The binder covers a patch formed by two stretches of a bacterial VWA domain-containing protein: a run of loop and short helix near the N-terminus, and the end of a later helix with the loop that follows it. The patch mixes nonpolar side chains, glutamates and exposed backbone.

Target sequence: MDQLSSNNAFGNVEFAENPEPRVPCVLVVDTSTSMHGPRIDELNKGLESYKQALLADPLAAKRVEVAVVTFGGRVNRLIEFVTAENFQPPKLQVIGGTPMGEAITVALDMIEQRKENYREAGIAYYRPWAFLITDGEPNDHWKPVVSRVHTGEQQKAFCFFAVGVEGANMEVLQEICVRKPLWLQGTKFRELFSWLSNSQQAVSRSSPGDEVPLVDPTAGPQGWAQV

The starting design is a helical minibinder of 86 residues: NPLAERYDKELEKALKRQKKVMDEYLADPKSKKLEKKARKANLKARKILNLARRNLKDPEIKKVFEKKRKQFVKDLKYYMAKLAAQ

Folding the sequences together gives this model.
Amino acid sequence: MDQLSSNNAFGNVEFAENPEPRVPCVLVVDTSTSMHGPRIDELNKGLESYKQALLADPLAAKRVEVAVVTFGGRVNRLIEFVTAENFQPPKLQVIGGTPMGEAITVALDMIEQRKENYREAGIAYYRPWAFLITDGEPNDHWKPVVSRVHTGEQQKAFCFFAVGVEGANMEVLQEICVRKPLWLQGTKFRELFSWLSNSQQAVSRSSPGDEVPLVDPTAGPQGWAQV
Amino acid sequence: NPLAERYDKELEKALKRQKKVMDEYLADPKSKKLEKKARKANLKARKILNLARRNLKDPEIKKVFEKKRKQFVKDLKYYMAKLAAQ
């Protein structure tokens, strides 16, 4: 579909063409200069394999929606929520500082707007996920997001996950998150995104509102995290 | 099936409204007021179809509503093409 399919008079035509329940996930990705080298390279490779894993699963391909918010210098709504078919993994490049609080705010606003879009169209949806990946310390006024994340988690409005790359300020992440933040082992972004796609595939097979047990991200040879 | 009859009646009304609003909007495509009305009409019909798909269980009735959904998608594409031609 081209720009004509996105005309305001028609809304999201995809919801008529694909009425499947949606599994929304926004990736909130640190692209500050400290991510240079193997970190950003492996992250980009992980995003490519993530798309391919989603496409390979018929339910996930129809149901999972991915959005990408980057923060490096400024916050950028790089990719709005789209299914895997329309997800074009970006080639991220490092730039600037770390406006983490603003990035989280933007991502959570995107989730709320997408939920409204689903409700308007009569599309069922699973509890949304926000996935923060960062290697630094926020350089903005981030503390207001703490109460927003905690309230949203309590109300089951979303799940908020944070993954710290080496150098991340885990005290800040611990304060923001209700769920325990995870350390990424080395640059195991491929394993992280494999885990993410597998988790979303499992969610896609459930009914909205079901509890779906997730594989322990710290366990086994495919483990990518430590606590 | 009373639920199916309800959805069918609501859909017929929504499609009639959609046609009326879209004819007006195609005649005045710069009107932001008509654009908003068209959006509302298109979303209403879509929502009825999506809710019917979720809630109707009878396989034969589901087939009827799937045919209606496919026709609705065709109609949307027709309106989009007419706007682009202007």

All structures and effects on binding described here are computed, not measured.

At the start, binder Met22, Leu76, Tyr79, Met80 and Leu83 gather around target Phe10. The binder's second helix hydrogen bonds to the target backbone through Arg39, Asn42, Arg46 and Asn50, while binder Arg53 and Lys77 form salt bridges with target Glu20 and Glu17, respectively. Each mutant is compared with its parent, the best design up to that point.

## Position 47: leucine

Changing lysine 47 to leucine, in the binder's second helix, is predicted to improve binding. The lysine rests against target Ala121, whereas the leucine only grazes target Arg119 through Gly122. Nearby, binder Arg46 gains contact with target Ala121 and loses its hydrogen bond to the backbone of target Phe10. An uncharged side chain may be easier to shield from water here. This mutant becomes the parent.

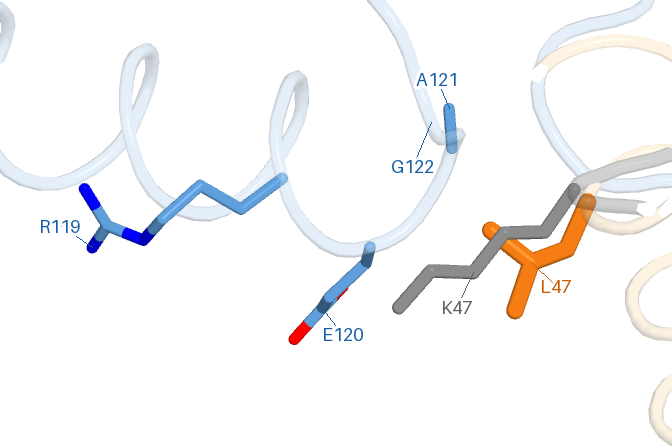
Lysine 47 to leucine, with the old side chain in gray, the new one in orange, and target Arg119, Glu120, Ala121 and Gly122 in blue. Here and below, any dashes link polar atoms that lie close in one sampled model; the text follows the consensus of the predictions, so the two can differ.

## Position 38: leucine

Alanine 38 to leucine is predicted to impair binding severely. The alanine, on the second helix, just brushes target Ala9, and the leucine presses against both Ala9 and Phe10. However, binder Arg39 loses its hydrogen bond to the backbone of target Asn8, and binder Met80 comes away from target Val13. The added bulk probably disturbs how this loop sits, and the parent keeps alanine.

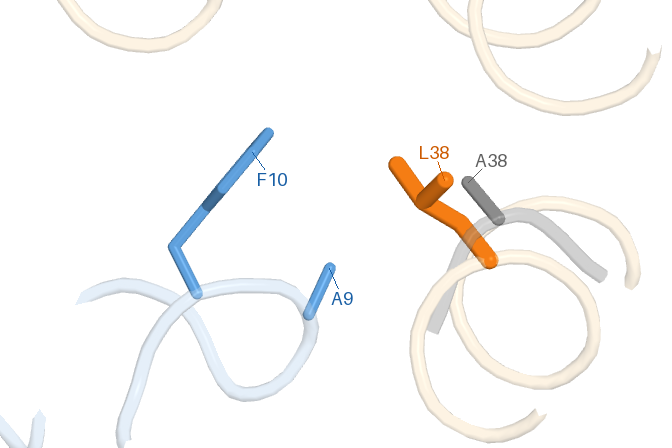
Alanine 38 to leucine, beside target Ala9 and Phe10.

## Positions 25 and 39: phenylalanine and glutamine

Together, tyrosine 25 to phenylalanine and arginine 39 to glutamine are predicted to impair binding. Phe25, on the binder's first helix, still touches target Ala9, and Gln39, on the second, retains the arginine's packing and hydrogen bonds with target Asn8 and Ala9. Only the contact between binder Arg46 and target Ala121 disappears. The contacts explain little, and neither mutation can be blamed alone. Both are dropped.

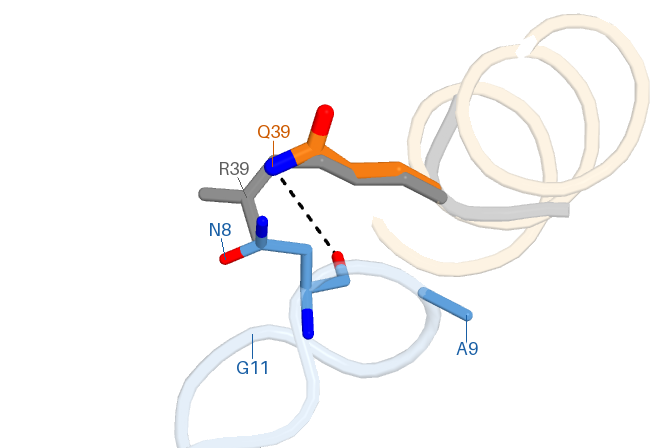
Arginine 39 to glutamine, with target Asn8, Ala9 and Gly11.

## Position 53: leucine

The mutation of arginine 53 to leucine is predicted to impair binding greatly. From the second helix, the arginine lies against target Pro19, hydrogen bonds to its backbone and pairs with the charge of target Glu20. Leucine can make neither polar interaction and has no lasting contact with the target, although these losses need not be the whole cause. The parent is unchanged.

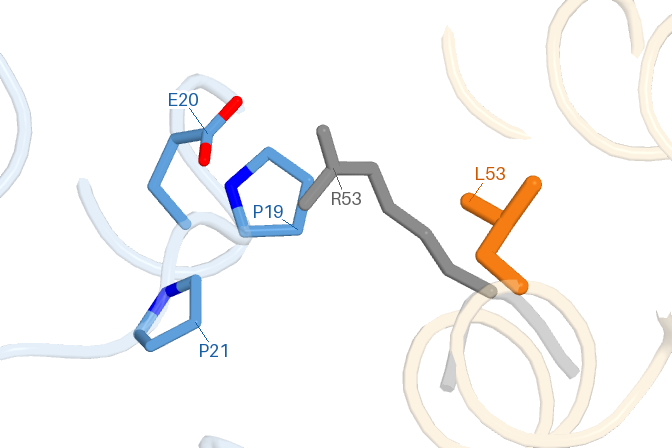
Arginine 53 to leucine, near target Pro19, Glu20 and Pro21.

## Position 47: histidine

Leucine 47 to histidine is predicted to impair binding by a wide margin. In place of leucine's light touch, histidine hydrogen bonds to the backbone of target Arg119, Glu120 and Gly122 and sits against Ala121 and Gly122. Binder Leu43 also reaches target Glu120. The new bonds may not repay the cost of stripping water from the polar groups involved, so extra contacts are no guarantee of a gain. Leucine stays.

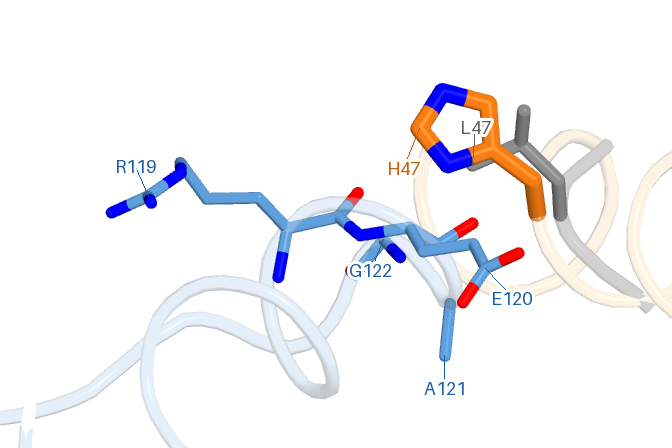
Leucine 47 to histidine, alongside target Arg119 through Gly122.

## Position 76: phenylalanine

In the third helix, leucine 76 to phenylalanine is predicted to impair binding sharply. Both side chains contact target Phe10 and Val13. With the ring present, though, binder Arg39 loses its hydrogen bond to target Asn8 and its packing against Ala9, and binder Asn42 loses its bond to the backbone of target Ala9. The larger residue plausibly nudges the loop away from the second helix. The mutation is discarded.

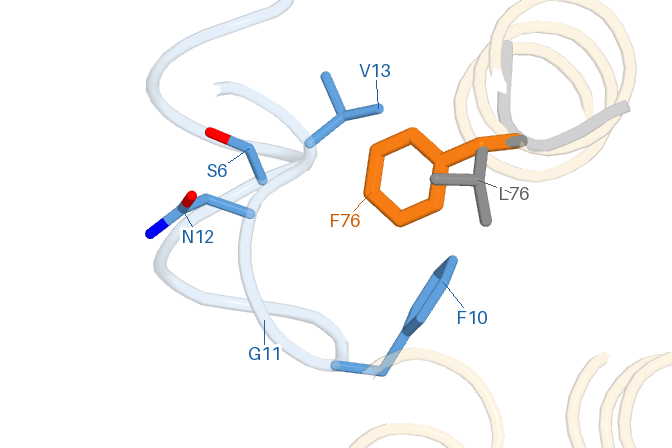
Leucine 76 to phenylalanine, with target Ser6 and Phe10 through Val13.

## Position 47: arginine

Mutating leucine 47 to arginine is predicted to impair binding. Arginine engages the helix end more closely than leucine does, bonding to the backbone of target Arg119 and Glu120 and leaning on Glu120 and Ala121. Meanwhile, binder Arg46 loses contact with target Ala121. As with lysine and histidine, the likely lesson is that a polar group costs more here than it returns. The parent retains leucine.

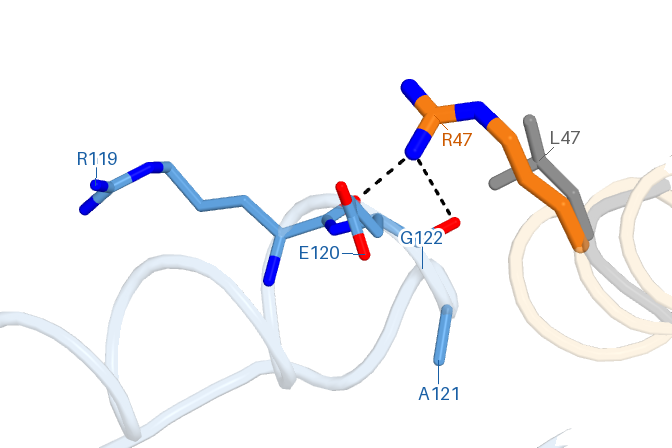
Leucine 47 to arginine, next to target Arg119 through Gly122.

## Positions 46 and 76: tyrosine and phenylalanine

Combining arginine 46 to tyrosine with leucine 76 to phenylalanine is predicted to impair binding heavily. In the parent, binder Arg46 bonds to the backbone of target Asn12 and touches Phe15, Ala16 and Ala121, while binder Leu76 meets target Phe10 and Val13. The mutant cannot be placed reliably on the target, so its contacts are unknown. Binder Phe76 already fares badly alone, which leaves the tyrosine's share unclear. Neither is kept.

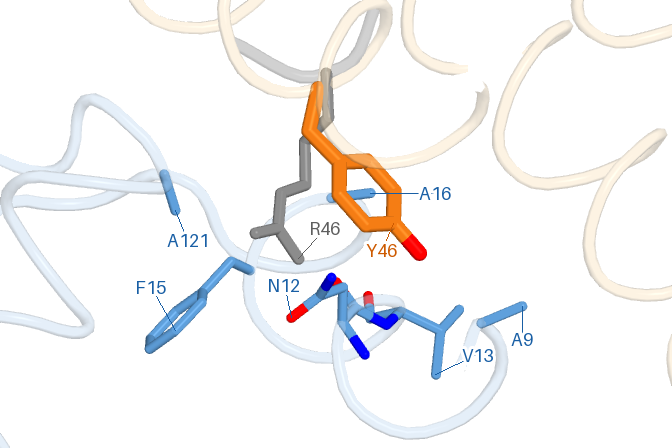
Arginine 46 to tyrosine, with target Ala9, Asn12, Val13, Phe15, Ala16 and Ala121.

## Positions 46 and 72: methionine and tyrosine

Pairing arginine 46 to methionine with phenylalanine 72 to tyrosine is predicted to improve binding. Methionine keeps the packing against target Phe15 and Ala16 but gives up the Asn12 hydrogen bond and the Ala121 contact. Tyrosine, on the third helix, covers target Ala16 as phenylalanine does.

Elsewhere, binder Leu43 meets target Glu120, and binder Arg54 bonds to the backbone of target Gly122. Target Ala9 loses its contact with binder Glu35 and its backbone bond with binder Arg39, and binder Met80 leaves target Val13. A flexible nonpolar chain may suit target Phe15 and Ala16 better than a charged one, but neither mutation is tested alone. Both pass into the new parent.

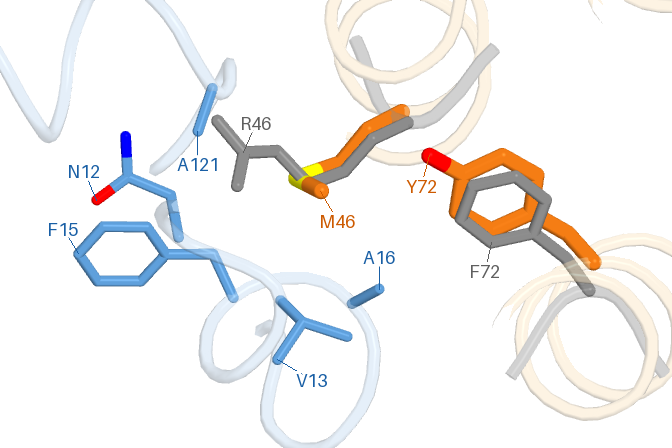
Arginine 46 to methionine and phenylalanine 72 to tyrosine, with target Asn12, Val13, Phe15, Ala16 and Ala121.

## Positions 38 and 47: tyrosine and glutamate

Alanine 38 to tyrosine plus leucine 47 to glutamate is predicted to impair binding severely. The tyrosine finds no stable contact, and the glutamate lies against target Ala121, as binder Met46 now does. Binder Met22 loses target Phe10, and binder Arg53 loses its bond to target Pro19. Bulk at position 38 or a negative charge near target Glu120 could each be responsible. The pair is dropped.

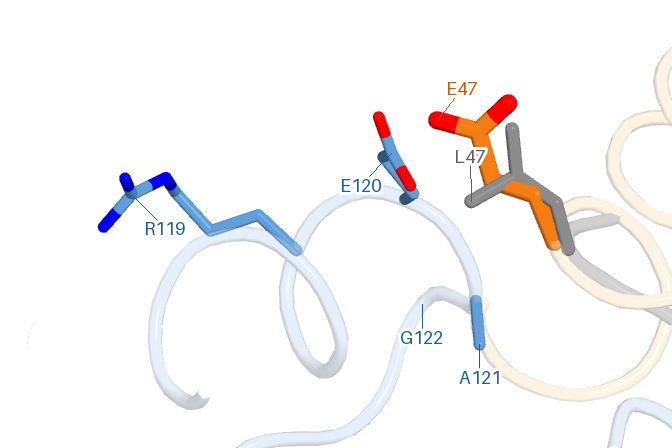
Leucine 47 to glutamate, facing target Arg119 through Gly122.

## Position 76: lysine

Changing leucine 76 to lysine is predicted to impair binding. Lysine preserves the contacts with target Phe10 and Val13 and adds a hydrogen bond to the Phe10 backbone, while binder Glu35 regains target Ala9. Bringing a charge into this hydrophobic cluster probably outweighs those additions, and leucine remains.

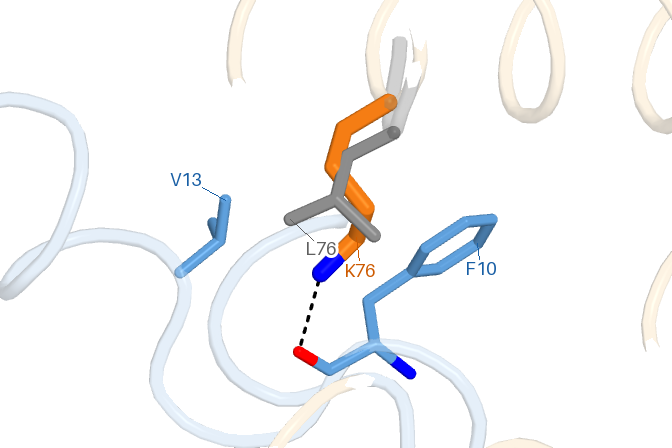
Leucine 76 to lysine, beside target Phe10 and Val13.

## Position 47: methionine

With leucine 47 to methionine, predicted binding is essentially unchanged. Methionine settles against target Ala121, where leucine only skims the surface. The tie fits the idea that nonpolar character matters more here than close contact. The parent keeps leucine.

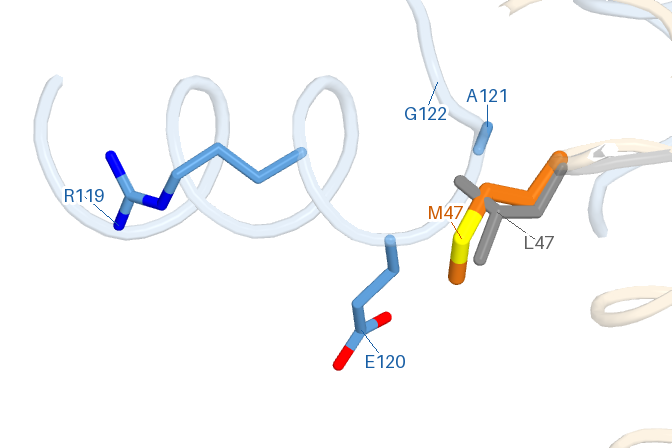
Leucine 47 to methionine, near target Arg119 through Gly122.

## Position 53: serine

Arginine 53 to serine is predicted to leave binding about the same. The short serine loses all of arginine's contacts with target Pro19 and Glu20. Farther off, binder Tyr25 gains a hydrogen bond to target Asn7, and binder Glu35 leaves target Asn8. Leucine sheds the same local contacts and fares far worse, albeit in an earlier parent, so the missing salt bridge cannot explain both results. Arginine is retained.

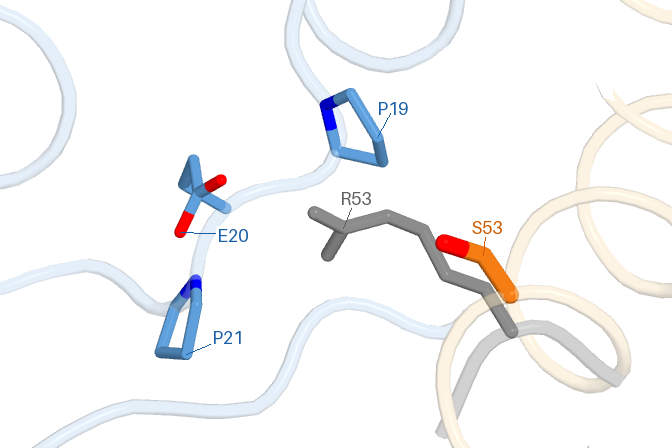
Arginine 53 to serine, with target Pro19, Glu20 and Pro21.

## Position 53: tyrosine

Mutating arginine 53 to tyrosine is predicted to improve binding. The salt bridge and backbone hydrogen bond give way to packing against both target Pro19 and Glu20, plus a hydrogen bond to Glu20. Aromatic rings often sit well on proline, and tyrosine may benefit from combining that flat surface with a hydroxyl for the glutamate. This mutant takes over as the parent.

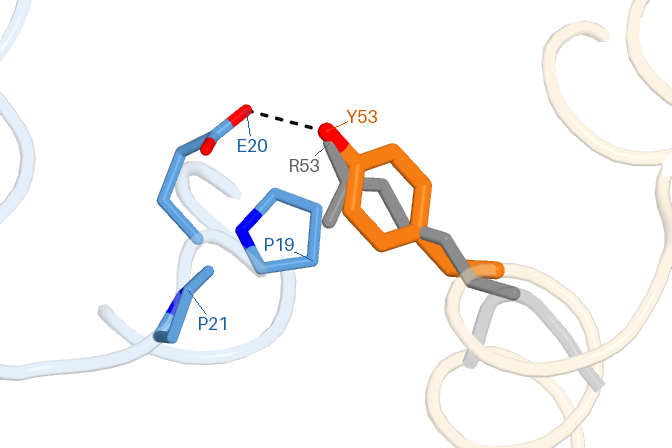
Arginine 53 to tyrosine, alongside target Pro19, Glu20 and Pro21.

## Position 35: glutamine

Predicted binding barely moves with glutamate 35 to glutamine, early in the second helix. Glutamate touches target Asn8, and glutamine touches both Asn8 and Ala9. The negative charge seems to matter little beside these neutral residues. The mutation is not carried forward.

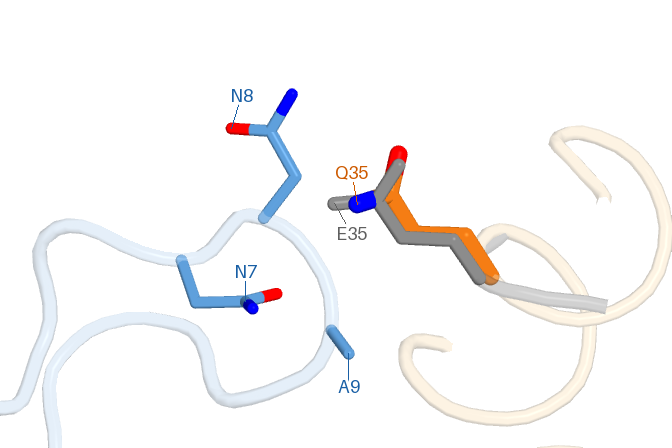
Glutamate 35 to glutamine, next to target Asn7, Asn8 and Ala9.

## Position 23: glutamate

Aspartate 23 to glutamate is predicted to have no appreciable effect on binding. Neither side chain at this first-helix position holds a contact with the target, and the charge is conserved, so the interface presumably has little to respond to. Aspartate stays.

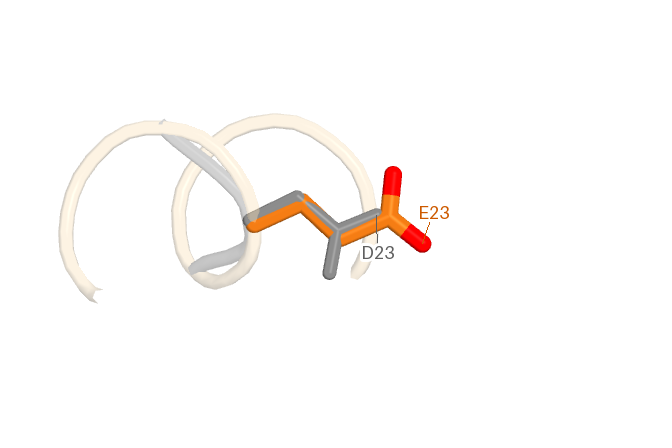
Aspartate 23 to glutamate, with no target residue near enough to draw.

## Position 77: tyrosine

On the third helix, lysine 77 to tyrosine is predicted to leave binding much as it is. The salt bridge with target Glu17 becomes a hydrogen bond, and the ring lies against target Val13 and Glu17. Binder Leu43 gains target Asn12, while binder Tyr25 loses target Ala9. The gains and losses may simply cancel, and the parent keeps lysine.

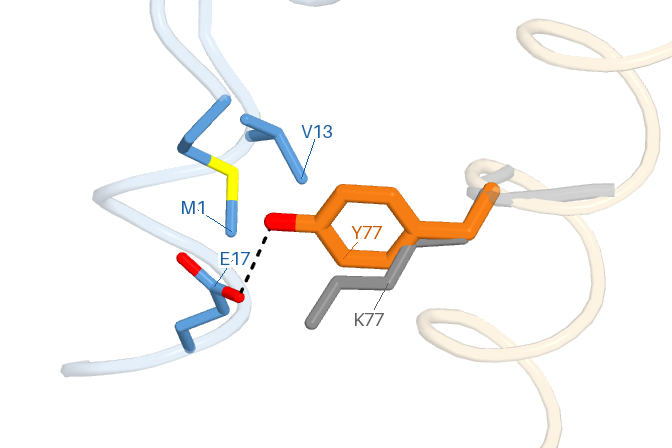
Lysine 77 to tyrosine, with target Met1, Val13 and Glu17.

## The resulting design and the target's preferences

The best design carries arginine 46 to methionine, lysine 47 to leucine, arginine 53 to tyrosine and phenylalanine 72 to tyrosine. It is predicted to bind far better than the starting design, and its interface is modelled with confidence.

Final sequence: NPLAERYDKELEKALKRQKKVMDEYLADPKSKKLEKKARKANLKAMLILNLAYRNLKDPEIKKVFEKKRKQYVKDLKYYMAKLAAQ

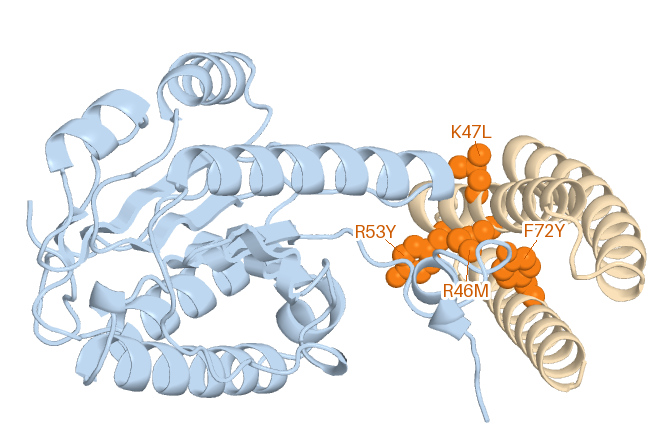
The final complex, with the target in pale blue, the binder in pale orange and the side chains that differ from the start as orange spheres.

The predictions favor a hydrophobic cradle for target Phe10, built from binder Met22, Leu76, Tyr79, Met80 and Leu83. Leucine suits position 76 better than phenylalanine or lysine, and position 38 does best left small. Binder Asn42, Asn50, Arg54 and Arg69 hydrogen bond to the target backbone in the final model, though no mutant tests them.

Over target Phe15 and Ala16, the predictions favor binder Met46 and Tyr72 as a pair. They prefer leucine or methionine at binder position 47, beside target Ala121, and tyrosine at position 53, against target Pro19 and Glu20. Binder positions 23, 35 and 77 tolerate the replacements tried. The changes to avoid are extra bulk around the target's Phe10 loop, a charge inside the cradle, and polar or charged side chains at position 47, even when they add hydrogen bonds in the model.